# Nanobody edits against a DnaA C-terminal domain-containing protein

The target is a chromosomal replication initiator DnaA C-terminal domain-containing protein from Hyphomicrobiales.

Target sequence: MLPLFEASVRGVQSRFPHLSEADIVSPPHHWFDAALARQIALHLLVEHFDVPKRAVAKELERSRDMVNRALRTIDERLQYPEFQDTYSAIAESARAALNKEESE

Starting nanobody, numbered sequentially along the chain: EVQLLESGGGEVQPGGSLRLSCAASGFTFSISSMHWYRQAPGKQREWVSTIYRSGSAIYASSVKGRFTISRDNAKNTLYLQMSSLRAEDTAVYYCAKTVLSSSGFYAYDYWGQGTLVTVKP

Here is the predicted structure of the unmutated complex.
């Protein structure tokens, strides 16, 4: 729905091109790559783009506790250089997909 | 109301170092993600680095290993430590903060007027 949500999903798809938007929003059981992709998209929305957690939780019809666990998981992974490389490429792709305009 | 003021730019030889600063006001700095961008003459603006409220940071591949982003929440100041500078790092550097529209439809980066970094050939 939100342009930022769409941009985040497209950024994630740059490194997970086999996953649809639906797979990222609602990962099938035991698809750990889809689950990871959702966690990255959530982290982009909340931490990279500063979207309030309540808005993200409402958009996905999920608890804020689920969002908090995703953020913690991604923060822990960001301590590792290979994951930093993956995440930064995803973030760059998300920002490239997003058109930005100044106010006024 | 958001105000961002960059400083610390200048001329430097290849292989040299500079530290850029960004004084921030008009928002709660400590809980905000902060970014550095740069724009070389005649080129599009390029994302450089982001630091999150947790202190975790990510970098564009072109600067990774050479630049370090940091923040001092007590001073509302963002930093970019640049080392091993190259001619291609010559650009105006901007600090930036993402701002959401009230509807959540748009996000844009609010940035300052920039500080020029010139790496001599």
């Amino acid at each position: 729905m939100l342009p930022l949500f769409e941009a985040s999903v497209r950024g994630v798809q740059s490194r997970f091109p086999h996953l649809s938007e639906a797979d990222i929003v609602s990962p099938p059981h035991h698809w750990f790559d889809a689950a990871l992709a959702r966690q990255i998209a959530l982290h982009l929305l909340v931490e990279h783009f500063d979207v309030p957690k309540r808005a993200v939780a409402k958009e996905l019809e999920r608890s804020r506790d689920m969002v908090n666990r995703a953020l913690r998981t991604i923060d822990e992974r960001l301590q590792y250089p290979e994951f930093q490389d993956t995440y930064s490429a995803i973030a760059e792709s998300a920002r490239a997909a997003l058109n930005k305009e100044e106010s006024e | 109301e958001v105000q961002l003021l960059e400083s610390g730019g200048g001329e430097v030889q290849p292989g040299g170092s500079l530290r850029l600063s960004c004084a921030a006001s008009g928002f709660t700095f400590s809980i905000s993600s902060m970014h550095w961008y740069r724009q070389a003459p005649g080129k599009q603006r390029e994302w450089v680095s982001t630091i999150y409220r947790s202190g975790s940071a990510i970098y564009a591949s072109s600067v990774k290993g050479r630049f370090t982003i940091s923040r001092d929440n007590a001073k509302n100041t963002l930093y970019l430590q640049m080392s091993s500078l190259r001619a291609e790092d010559t650009a105006v550097y901007y600090c930036a903060k993402t701002v959401l529209s009230s509807s959540g439809f748009y996000a844009y980066d609010y940035w300052g007027q920039g500080t020029l970094v010139t790496v001599k050939p």

All structures and binding outcomes here are computed predictions, and none comes from an experiment.

## Phenylalanine at 59, aspartate at 108

With phenylalanine in place of Tyr59 (CDR2) and aspartate in place of Tyr108 (CDR3), the nanobody ranks about the same. Position 59 gains a backbone hydrogen bond to target Ser88, while position 108 loses a marginal contact with target Glu102. The starting design remains the current lead.

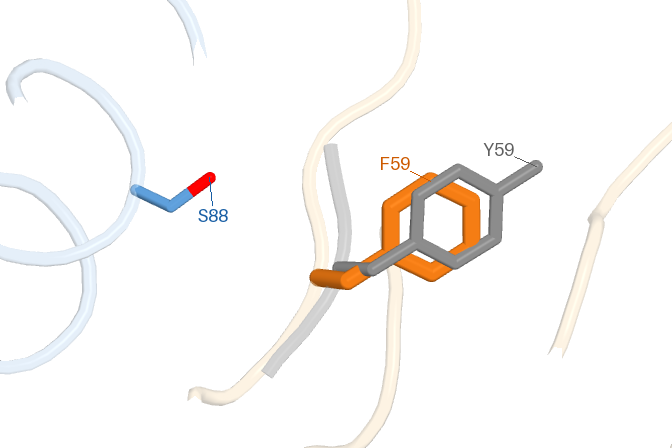
Phenylalanine (orange) in place of Tyr59 (gray), with target Ser88 (blue). Dashes in these pictures mark polar contacts in a single prediction; the discussion ignores those that don't recur across predictions.

## Tyrosine at 105, valine at 108

Tyrosine in place of Phe105 and valine in place of Tyr108, both in CDR3, leave the ranking essentially unchanged. Either ring at 105 rests on target Pro3. Val108 makes no lasting contact, and binder Leu100 leaves target Val51. Neither edit is kept.

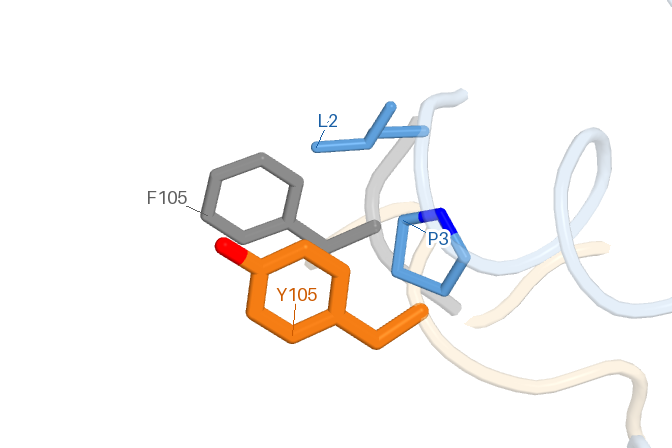
Tyrosine in place of Phe105, with target Leu2 and Pro3.

## Lysine at 107

Lysine in place of Ala107 in CDR3 ranks worse. The longer side chain still meets target Leu4 and reaches target Leu98, but binder Thr98 and Leu100 lose their packing against target Phe49 and Val51. A long, charged residue may unsettle this nonpolar patch.

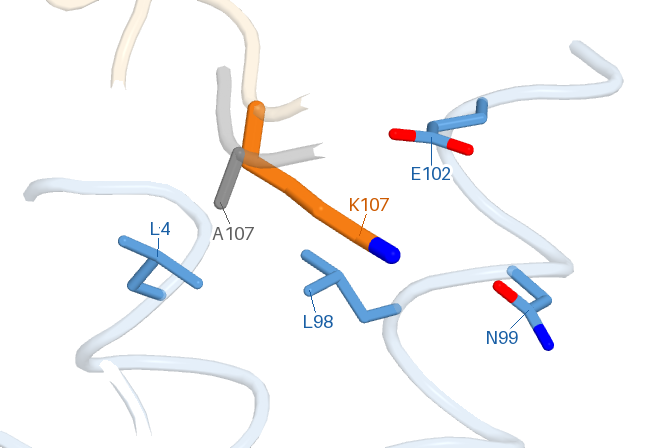
Lysine in place of Ala107, with target Leu4, Leu98, Asn99 and Glu102.

## Histidine at 33, aspartate at 108

The mutant with histidine in place of Ser33 (CDR1) and aspartate in place of Tyr108 is expected to be a far weaker binder. Ser33 hydrogen-bonds to target Asp50 and the backbone of target Glu47 and His48; the mutant cannot be placed reliably, so its contacts are unknown. Because Asp108 appears in an earlier neutral pair, crowding by histidine is the likelier cause.

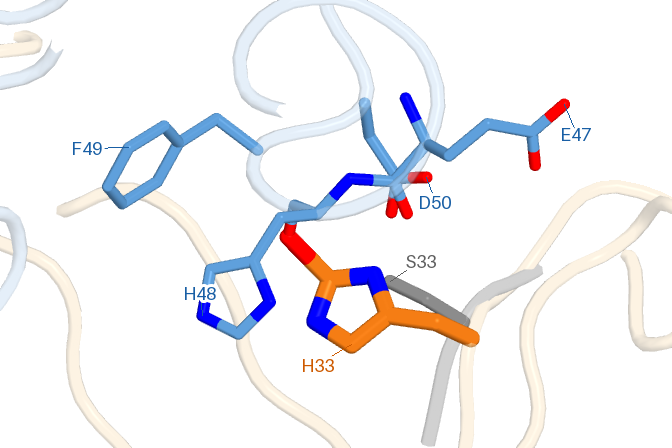
Histidine in place of Ser33, with target Glu47, His48, Phe49 and Asp50.

## Tryptophan at 105

Tryptophan in place of Phe105 ranks roughly level with the current lead and is not kept. The larger ring lies against target Leu2 instead of Pro3, suggesting that the target's N-terminal stretch accommodates different aromatics.

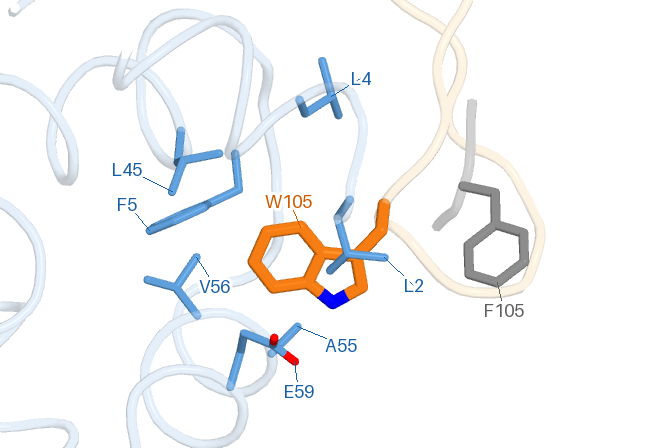
Tryptophan in place of Phe105, with the old binder overlaid on the new pose near target Leu2, Leu4 and Phe5.

## Asparagine at 56, tyrosine at 105

Together, asparagine in place of Ser56 (CDR2) and tyrosine in place of Phe105 rank better. Serine only grazes target Asp75 and Leu78. Asparagine's longer amide side chain lets it pack against that leucine and hydrogen-bond to target Gln79 and Asp75, including the latter's backbone. Tyr105 retains the contact with target Pro3. The new contacts are at 56, but neither edit is tested alone, and both enter the current lead.

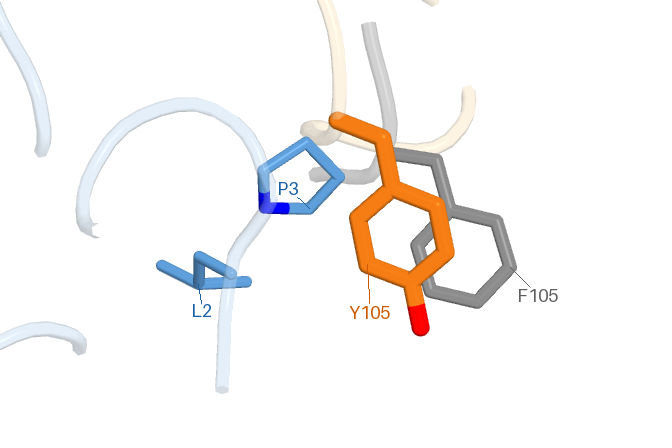
Tyrosine in place of Phe105, beside target Leu2 and Pro3.

## Arginine at 97

The ranking hardly moves with arginine in place of Lys97 in CDR3. Lysine's salt bridge to target Asp50 disappears and arginine finds no stable partner, so the bridge may contribute little. Lysine stays.

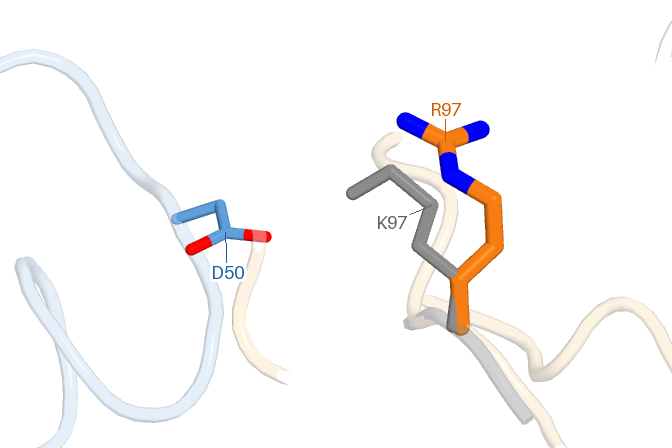
Arginine in place of Lys97, with target Asp50.

## Phenylalanine at 52, arginine at 106

A weaker binder is expected from phenylalanine in place of Tyr52 (CDR2) with arginine in place of Tyr106 (CDR3). Phe52 keeps the packing against target Glu47, His48 and Tyr87 and adds target His43 and Leu78, but lacks the hydroxyl to bond to target His48. Binder Ser33 also loses its bond to that histidine's backbone. Position 106 trades a faint contact with target Leu98 for packing against target Glu102. The lost hydrogen bonds may be responsible, though the two edits are not separated.

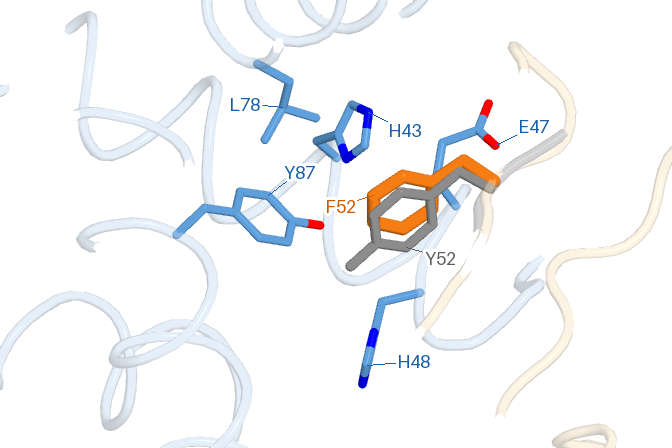
Phenylalanine in place of Tyr52, with target His43, Glu47, His48, Leu78 and Tyr87.

## Aspartate at 52

Aspartate in place of Tyr52 ranks far worse. It gives up the contacts with target His48 and Tyr87 and brings negative charge near target Glu47 and Asp75. Binder Asn56, Lys97 and Leu100 also lose contacts, although Ser33 and Arg53 gain others. Repulsion and the missing ring probably both contribute.

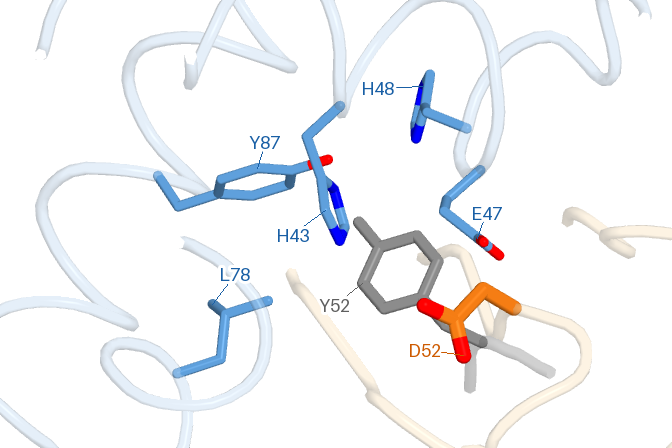
Aspartate in place of Tyr52, with target His43, Glu47, His48, Leu78 and Tyr87.

## Tyrosine at 35

With tyrosine in place of His35 in CDR1, the mutant ranks worse. Histidine only brushes target His48 and Arg95, whereas tyrosine packs against and hydrogen-bonds to both. Binder Thr98, however, loses target Phe49. The bulkier ring may disturb its neighbours, but the contacts do not clearly explain the decline.

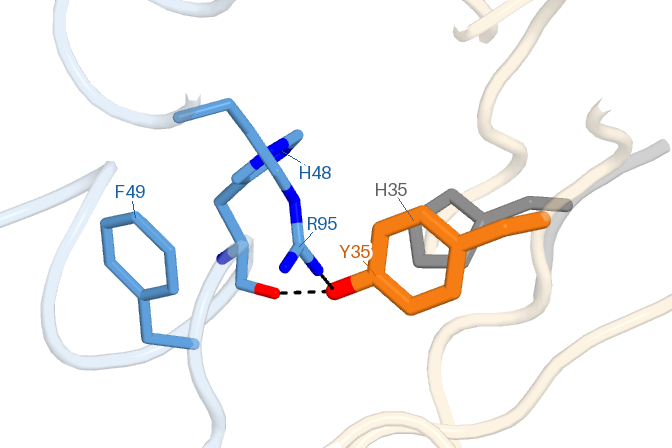
Tyrosine in place of His35, with target His48, Phe49 and Arg95.

## Phenylalanine at 100

Phenylalanine in place of Leu100 in CDR3 is expected to give a stronger binder. Leucine meets only target Val51, while the ring spans target Leu4, Asp50, Val51 and Pro52. Covering more of this largely nonpolar surface apparently outweighs losing binder Ser33's bond to the target His48 backbone. This mutant becomes the current lead.

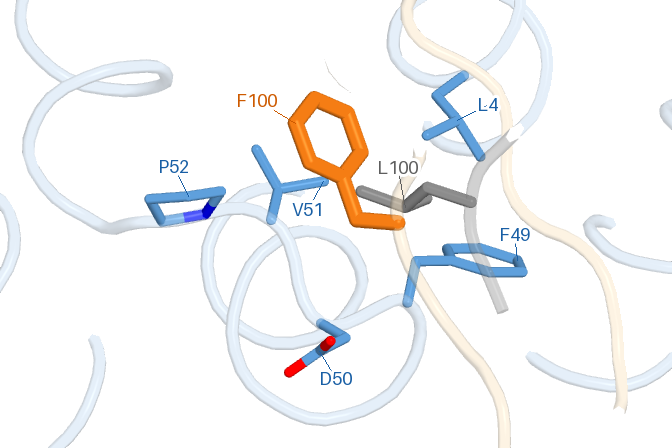
Phenylalanine in place of Leu100, with target Leu4 and Phe49 through Pro52.

## Histidine at 56

Histidine in place of Asn56 ranks worse. It preserves the bond to the target Asp75 backbone and extends its packing from target Leu78 to Asp75 and Gln79. Elsewhere, binder Tyr52 loses target Leu78 and binder Phe100 loses target Asp50, while other contacts form. These mixed changes offer no clear explanation.

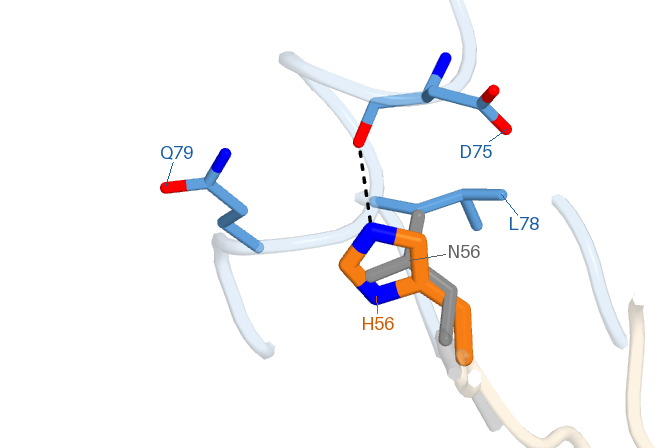
Histidine in place of Asn56, with target Asp75, Leu78 and Gln79.

## Valine at 107

The mutant carrying valine in place of Ala107 ranks better and becomes the current lead. Both residues sit against target Leu4 and Phe49, and binder Phe100 loses its contact with target Asp50. With no new partner, the gain may come from valine's two extra methyl groups filling this hydrophobic site more fully.

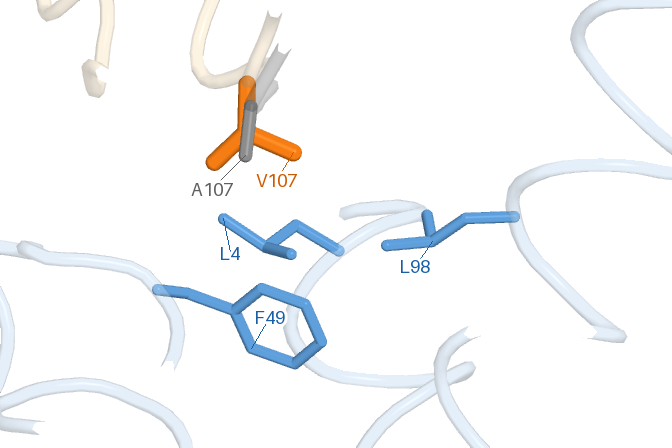
Valine in place of Ala107, with target Leu4, Phe49 and Leu98.

## Leucine at 100

Restoring leucine in place of Phe100 is expected to weaken binding. Close packing against target Leu4, Val51 and Pro52 fades to glancing contact, although binder Ser33 regains hydrogen bonds. This reversal supports the value of a broad ring here.

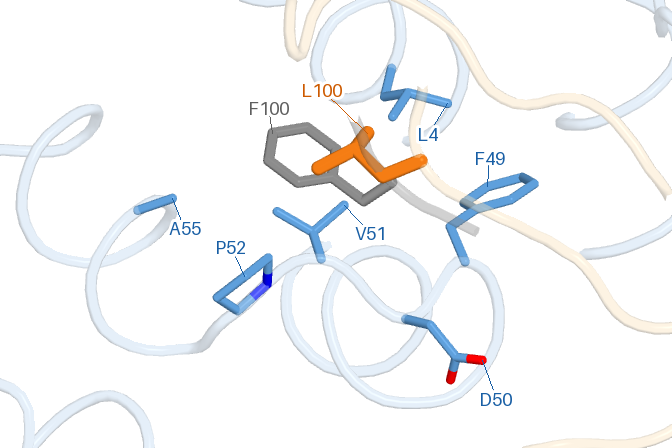
Leucine in place of Phe100, with target Leu4, Val51, Pro52 and their neighbours.

## Lysine in place of Val107

Lysine in place of Val107 ranks worse than the current lead. It leaves target Leu4 and Phe49 for target Leu98 and a salt bridge with target Glu102. Binder Thr98 and Phe100 lose packing, and binder Asp109 loses its bridge to target Arg95. Again, lysine seems to disrupt the surrounding CDR3 contacts.

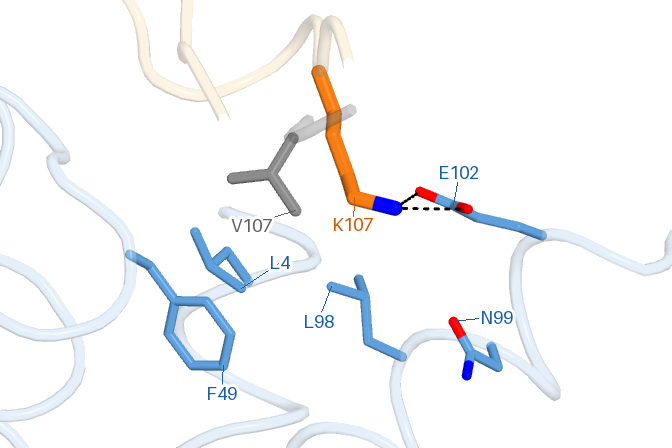
Lysine in place of Val107, with target Leu4, Phe49, Leu98 and Glu102.

## Threonine at 57

Threonine in place of Ala57 in CDR2 makes little difference to the ranking and is not kept. Either residue only skims target Gln84, and binder Tyr52 loses target Leu78 at no evident cost.

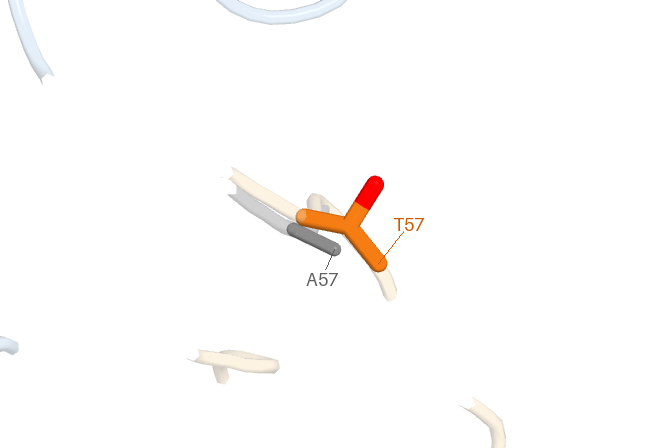
Threonine in place of Ala57, with no target residue near enough to draw.

## The final design and what the predictions favor

The best design carries Asn56, Phe100, Tyr105 and Val107. It ranks far better than the starting nanobody, and its interface is predicted with moderate confidence.

Final sequence: EVQLLESGGGEVQPGGSLRLSCAASGFTFSISSMHWYRQAPGKQREWVSTIYRSGNAIYASSVKGRFTISRDNAKNTLYLQMSSLRAEDTAVYYCAKTVFSSSGYYVYDYWGQGTLVTVKP

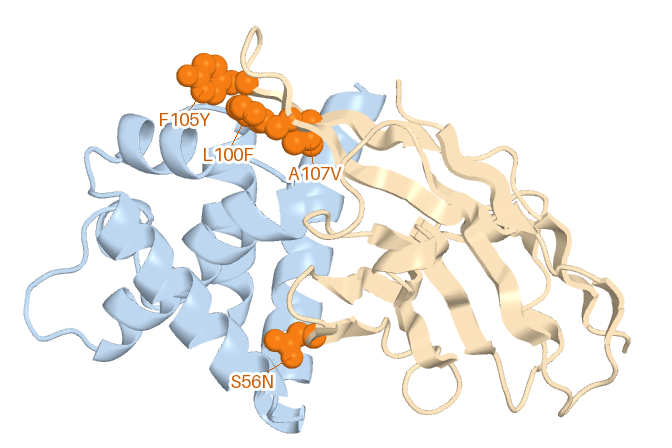
The final complex, with the target pale blue, the binder pale orange and the edited side chains as orange spheres.

The predictions favor nonpolar CDR3 side chains over target Leu4, Phe49, Val51 and Pro52: a broad ring at binder position 100 and a compact, branched residue at 107. In CDR2, they favor Tyr52, which both packs against and hydrogen-bonds to target His48, and asparagine over histidine at 56, beside target Asp75 and Leu78. Small, polar Ser33 appears to suit the nearby target backbone. Binder Tyr37, Trp47, Ile58, Lys64 and Asp109 contact the target helix bearing Asp85 through Arg95, but their importance is untested.

Binder position 105 accepts each aromatic tried, and the edits at 57, 59 and 97 appear neutral. The predictions argue against an acid at 52, lysine at 107, tyrosine at 35 and probably bulk at 33. Additional contacts alone do not ensure a better ranking, particularly when neighbouring ones are lost.